Q: Which surface of the target does the binder cover?

A: The target is a UPF0033 domain-containing protein from Synechococcales. The binder, an antibody Fv, spans an acidic loop and its adjoining strand, a helix bearing positive charges, and the largely nonpolar turn beyond it.

Q: Here are the sequences, with the antibody's heavy chain (HC) and light chain (LC) each numbered sequentially.

Target: MAVDKGVDEKVDGPESQRQVDPEASVDLRGTPCPVNFIRSRLKLETIAPGAWLQVDLDGGEPERMVSEGLRSEGHWVESSPLQNPISAAEAPAAVRLLIRRDGA

Starting antibody: VH: QVQLVQSGAEVKKPGASVKVSCKAFGYTFTTLSIHWVRQAPGQGLEWVGWIYPKNGATNYAQKFQGRVTMTRDTSISTAYMELSRLRSDDTAVYYCARRQIGERGLAIWGQGTMVTVSS VL: DIQMTQSPSSVSASVGDRVTIACRASESIDNDLNWYQQRPGKAPQLLIYAASNLASGVPSRFSGSGSGTDFTLTINSLQPEDFATYYCQQIDSATRTFGGGTKLEIK

In silico complex, binder last:
Amino acid sequence: MAVDKGVDEKVDGPESQRQVDPEASVDLRGTPCPVNFIRSRLKLETIAPGAWLQVDLDGGEPERMVSEGLRSEGHWVESSPLQNPISAAEAPAAVRLLIRRDGA
Amino acid sequence: QVQLVQSGAEVKKPGASVKVSCKAFGYTFTTLSIHWVRQAPGQGLEWVGWIYPKNGATNYAQKFQGRVTMTRDTSISTAYMELSRLRSDDTAVYYCARRQIGERGLAIWGQGTMVTVSS
Amino acid sequence: DIQMTQSPSSVSASVGDRVTIACRASESIDNDLNWYQQRPGKAPQLLIYAASNLASGVPSRFSGSGSGTDFTLTINSLQPEDFATYYCQQIDSATRTFGGGTKLEIK
């Protein structure tokens, strides 16, 4: 959905039904921990509380460390694969994080 | 359709303040930041700041810190930029703008408001 | 603030020419660079976002490239409507900054 018409952020409606539209993004594939976490946090400071940041990361340790770190700081984090894994049992090689900067 | 409509031209004396409005149409006003950009006659574009209408959070260019105040009234889907202690070099067209959903640049612009500061 | 330096400040060219405009950032901005076109008396229009992505409705003769500190806008086969001023803008930091502009004039 390109335009968020008729949805009031104050109404008890699920955010999961809206298409997330990040105000900023950064591609951190190939960036090692903890630099990827530090850069994600710095990029969050460039957007308003309640707005979304997109971060592309390597799967595995980078995904876990950055996601856990940002959640522990009170941010909302959603992760999805950027490419299909070779099998359902394997972690994806790259992921996309959608992060809502805490407004709390 | 998405549209930003600004208040009319203003003529001010040095030392005064000006408050420019930007009314949003065709989208949920609270969901995207409104940026303010100015352009002096014959000069380039200069970013002034942004406001996030949902909670009123702002960020200003260092040059304007202390002289600019951005506010909004969500009940009428309107953003405001107030610039105080005006000087002749504040003479410019002032634009409000927002990004297009799915893009990261300022795609939707108001028509501009000419502010002239002269003695 | 991150300083953005555009070159050249002006260029004269003919319809059908290929033009390249440069933008340099004072520090790395990854790919957080936008390009705008402004025709005289009009509001700016977004051309390119994230260094290389064409904005909606922008003709394919426009392209952007670069990352880090050095960025380029290329216009292939200039059309009469392309004679305008072009601005780059960084959005890597909380305080956005524009370049000084490049005026493209008909020769």

How are candidates judged?

A: All structures and outcomes here come from computed predictions, not from measured affinities. Each candidate is compared with the parent sequence, the best design so far.

Q: What do HC T31Q and Y52R do? HC Thr31 has no lasting contact, while Tyr52 rests against target Ala48 and Gly50.

A: They bring a large predicted loss, and no reliable binding geometry emerges. An aromatic ring plausibly suits this turn of small residues better than a flexible, charged chain, though neither mutation is tested alone.

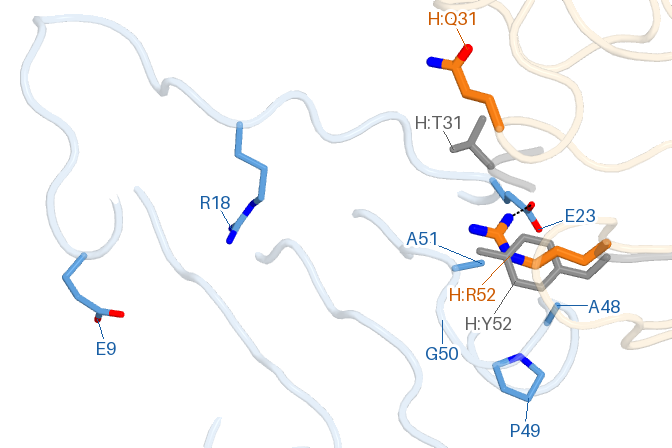
HC Y52R and T31Q, with old side chains gray and new ones orange, near target Glu23, Ala48 and Gly50 in blue. In every panel, a dashed line is a polar contact in that particular model; a bond that most other predictions lack is treated as absent in the text.

Q: And HC R99Y with I101H? HC Arg99 forms a salt bridge with target Asp21, hydrogen-bonds to the Asp21 and Pro22 backbone, and touches Glu23. HC Ile101 lies against Asp21.

A: This candidate comes out behind in the prediction. Its placement is uncertain, but removing a positive charge from beside the acidic loop is a likely cost.

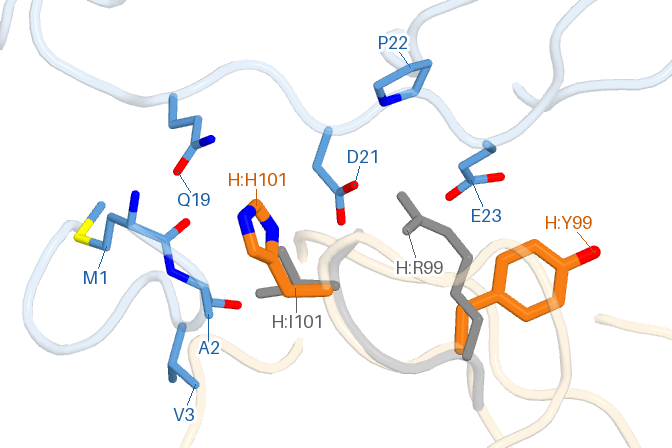
HC R99Y and I101H beside target Asp21, Pro22 and Glu23.

Q: Suppose HC I101Y alters that Asp21 contact, while LC D92S replaces an aspartate holding target Lys43 by a salt bridge and a backbone hydrogen bond?

A: The pair is predicted to diminish binding. Without a dependable model of the complex, either the added bulk or the lost charge could be responsible.

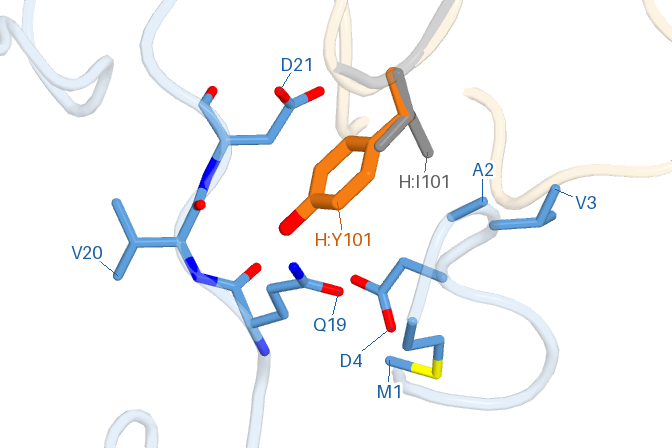
HC I101Y near target Gln19, Val20 and Asp21.

Q: How about HC Y52K with LC S93D? The tyrosine covers target Ala48 and Gly50, and the serine only grazes Thr46.

A: Predicted affinity is much lower. The new contacts are unresolved, but again a charge replaces the ring, probably a poor match for that turn.

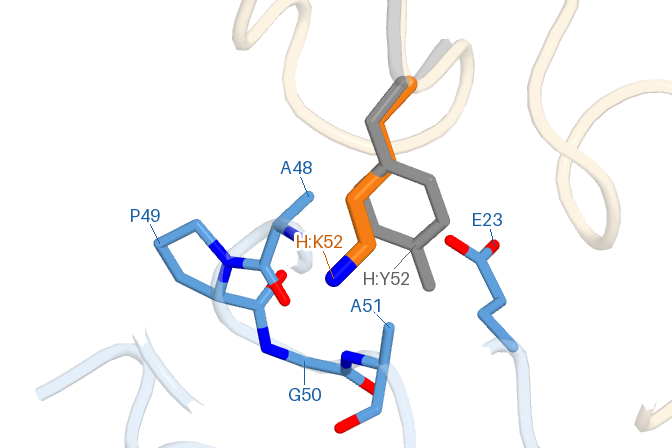
HC Y52K with target Ala48, Pro49, Gly50 and Ala51.

Q: What if HC Y52D puts an acid at that turn, and HC G102Q replaces a glycine whose backbone hydrogen-bonds to target Asp21?

A: The candidate falls far behind in the prediction, with no trustworthy pose. Both charges have now fared badly at HC position 52, suggesting that the missing ring matters, although glutamine might also strain its own loop.

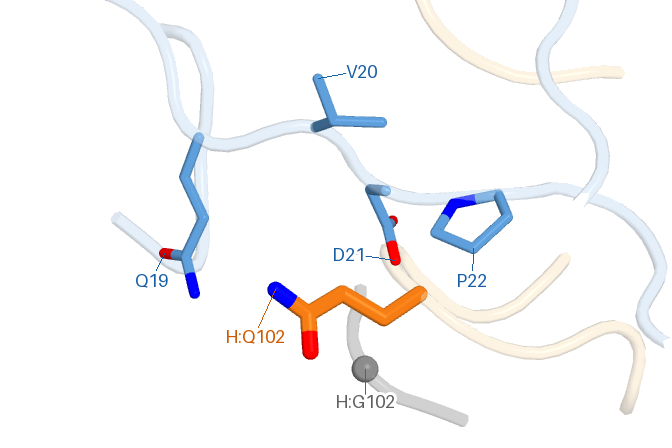
HC G102Q beside target Val20, Asp21 and Pro22.

Q: What about HC K54H and LC D32S? HC Lys54 has no stable partner, whereas LC Asp32 forms a salt bridge with target Lys43.

A: That gives a predicted loss. The geometry is unsettled, but serine cannot balance the lysine's charge, which may explain it.

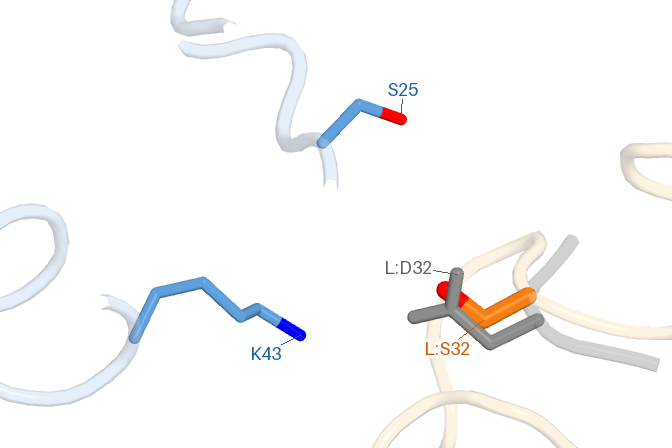
LC D32S with target Ser25 and Lys43.

Q: How do HC R104M and LC D30Q fare? HC Arg104 touches and hydrogen-bonds to target Ser25, and LC Asp30 makes a salt bridge with Arg39.

A: They are predicted to boost binding greatly, and both enter the parent sequence. HC Met104 lies along target Glu23 and Ala24, while LC Gln30 touches and hydrogen-bonds to Arg39. HC Arg99 gains a salt bridge to Glu23 but loses its packing against Asp21. LC Asp92 gives up its salt bridge to Lys43, and LC Ala94 eases away from Thr46. Methionine may fit the start of the strand better than a charged group, but the credit belongs to the pair.

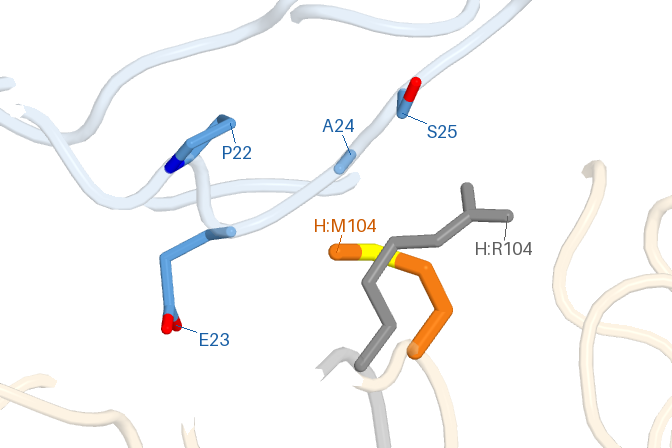
HC R104M alongside target Glu23, Ala24 and Ser25.

Q: What follows from HC M104R, at that Glu23 and Ala24 contact, with LC A94P, where alanine just brushes target Glu45 and Thr46?

A: A large predicted loss follows. The arginine keeps only Ala24, although the proline packs against Glu45 and Thr46 and LC Asp92 regains its salt bridge. Losing methionine looks the likelier cause.

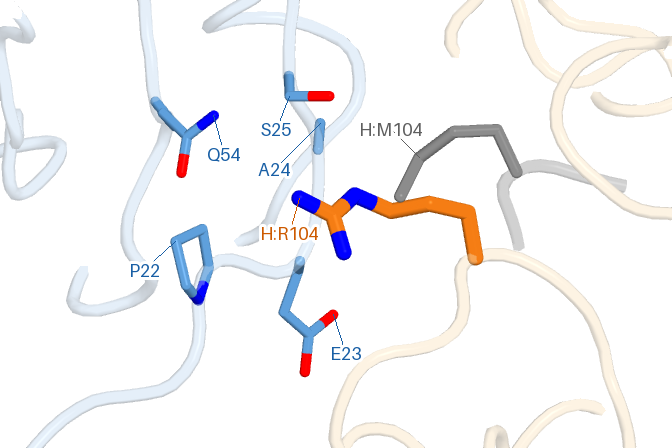
HC M104R near target Glu23, Ala24 and Ser25.

Q: And HC I101L with LC R96W? The isoleucine leans on target Asp21, and the arginine scarcely reaches Thr46.

A: Predicted affinity is about the same, so the parent sequence stays. The pose shifts: leucine still meets Asp21, tryptophan finds no steady partner, and HC Gly102 loses its hydrogen bond. Neither original side chain seems essential here.

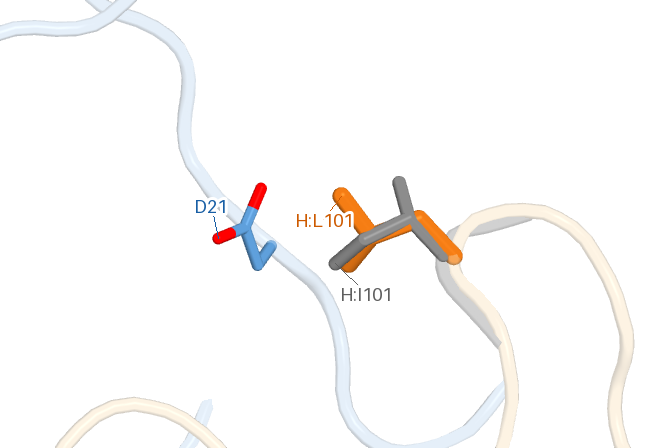
HC I101L beside target Asp21.

Q: What of HC M104P with LC R96K, changing the methionine on target Glu23 and Ala24 and the arginine skimming Thr46?

A: This comes out far behind in the prediction. Lysine still skims Thr46, but proline has no lasting contact, the pose moves, and both the HC Arg99 bridge to Glu23 and the HC Gly102 hydrogen bond disappear. Proline probably lacks methionine's reach and may distort the loop.

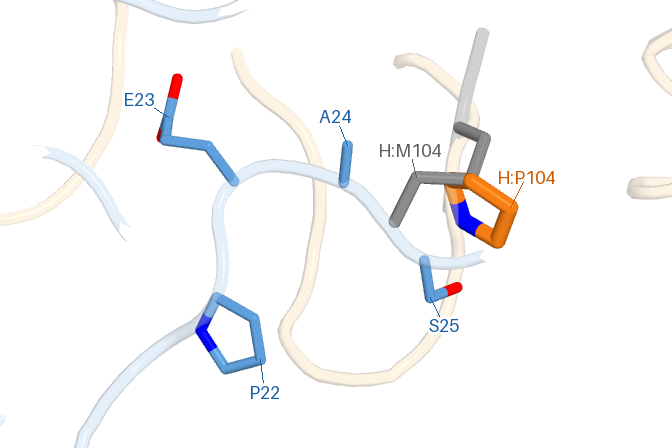
HC M104P with target Pro22, Glu23, Ala24 and Ser25.

Q: How does HC Y52T with LC D92E compare? The tyrosine now sits against target Ala48 and Ala51, and the aspartate lightly touches Lys43 and Thr46.

A: It is predicted to diminish binding sharply, and no clear pose results. Threonine is neutral, so unwanted charge alone seems insufficient to explain the losses at HC position 52. Their common feature is the missing tyrosine.

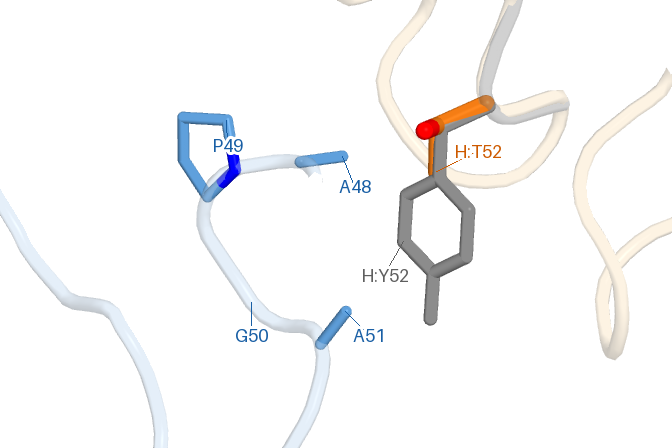
HC Y52T near target Ala48, Gly50 and Ala51.

Q: What happens with LC D32Y and D92S? The first aspartate pairs with target Lys43, while the second only grazes it and Thr46.

A: The predicted loss is large. Contacts cannot be assigned, but removing both nearby acids probably leaves Lys43 without a countercharge.

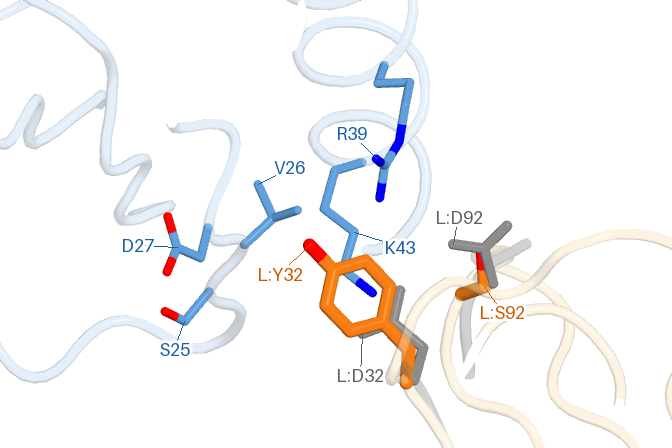
LC D32Y and D92S near target Arg39 and Lys43.

Q: And HC A57W with LC I91D? The alanine hardly reaches target Ala48 and Pro49, and the isoleucine's backbone hydrogen-bonds to Lys43.

A: The prediction is essentially level, and neither is kept. Tryptophan covers Ala48 and Pro49, the backbone bond persists, and HC Tyr52 also reaches Glu23. Why the extra contact brings no gain is unclear.

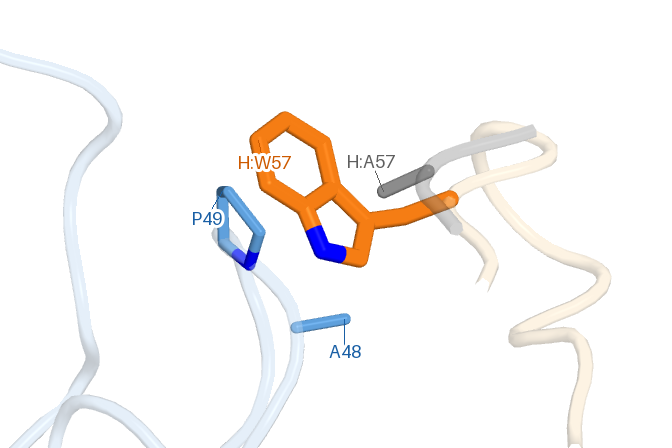
HC A57W beside target Ala48 and Pro49.

Q: What about HC I101S with LC A94P? The isoleucine rests on target Asp21, and the alanine brushes Glu45 and Thr46.

A: This candidate comes out ahead in the prediction and becomes the parent sequence. Serine only skims Asp21, proline settles against Glu45, and HC Tyr52 gains a hydrogen bond to the Gly50 backbone. The HC Arg99 bridge to Glu23 and the HC Gly102 bond to Asp21 are lost. A stiffer LC loop or a smaller HC side chain may improve the seating. Proline also accompanied M104R, which further implicates that reversion in the earlier loss.

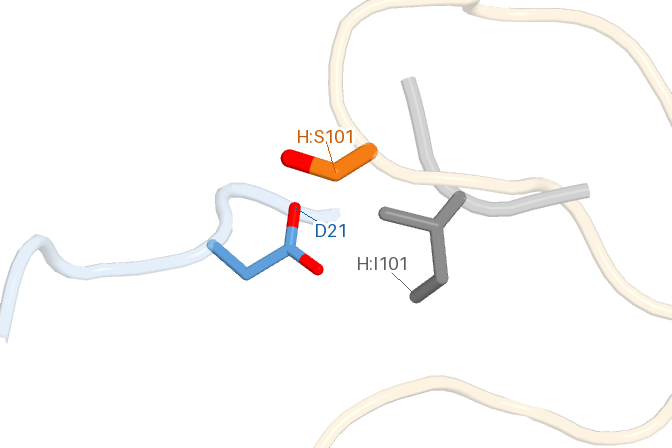
HC I101S next to target Asp21.

Q: How do HC L32K and S33K fare? The leucine contacts target Asp21 and Glu23, and the serine hydrogen-bonds to Glu23 through both backbone and side chain.

A: Predicted affinity is far lower. Yet the lysines form salt bridges with Asp21 and Glu23 respectively, and the HC Gly102 bond and LC Asp92 bridge return. Gone are the serine's hydrogen bonds, the HC Tyr52 bond to Gly50, and the parent's HC Met104 contact with Ser25. Long side chains may disrupt a close fit that charge pairing cannot replace.

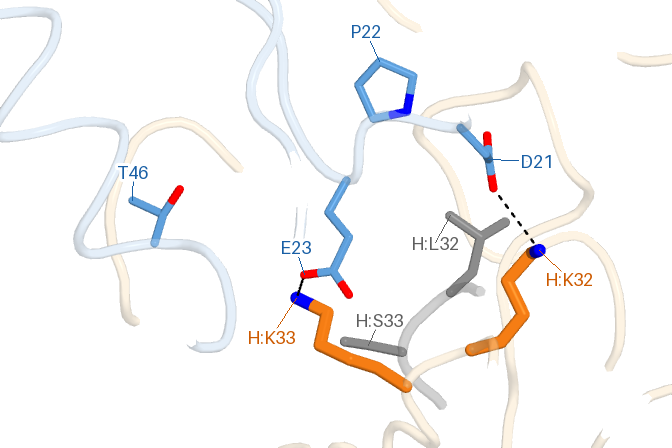
HC L32K and S33K with target Asp21, Pro22 and Glu23.

Q: And HC S101K with LC S93T, where the serines make glancing contact with target Asp21 and Thr46 respectively?

A: Predicted binding hardly changes, so the parent sequence stands. Lysine lies against Asp21, and threonine remains marginal. HC Arg99 recovers its Glu23 bridge while HC Tyr52 loses its Gly50 bond, perhaps an even trade.

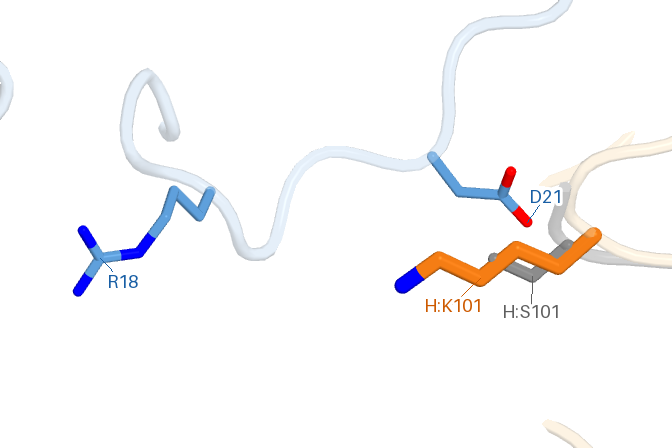
HC S101K near target Arg18 and Asp21.

Q: Which design is best overall?

A: The one carrying HC I101S and R104M with LC D30Q and A94P. It comes out far ahead of the start in the prediction, with moderate confidence in its modelled interface.

Final antibody: VH: QVQLVQSGAEVKKPGASVKVSCKAFGYTFTTLSIHWVRQAPGQGLEWVGWIYPKNGATNYAQKFQGRVTMTRDTSISTAYMELSRLRSDDTAVYYCARRQSGEMGLAIWGQGTMVTVSS VL: DIQMTQSPSSVSASVGDRVTIACRASESIQNDLNWYQQRPGKAPQLLIYAASNLASGVPSRFSGSGSGTDFTLTINSLQPEDFATYYCQQIDSPTRTFGGGTKLEIK

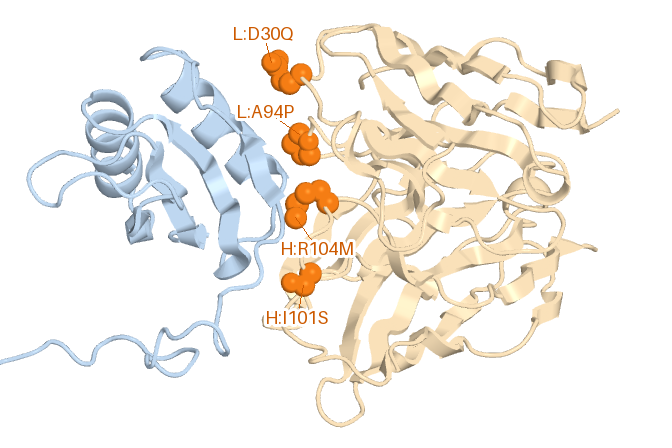
The final complex, with the target pale blue, the binder pale orange and the mutated side chains as orange spheres.

Q: What does this target want from a binder?

A: At the target's Ile47 to Ala51 turn, the predictions favor aromatic cover from HC Trp50 and Tyr52, with HC Asn55 hydrogen-bonding to the backbone. At the acidic loop, they favor positive HC Arg99 against Asp21, small polar HC Ser33 against Glu23, and nonpolar HC Leu32 touching both. Beside it, flexible, nonpolar HC Met104 covers Ala24 and Ser25. Along the helix, they favor acidic LC Asp32 opposite Lys43, with neutral LC Gln30 at Arg39 and LC Pro94 at Glu45.

Because the mutations come in pairs, individual roles remain inferences. Still, the predictions argue against replacing HC Tyr52, Arg99 or Met104, removing the charge of LC Asp32, or putting lysines at HC positions 32 and 33 together. Extra salt bridges do not by themselves raise predicted affinity.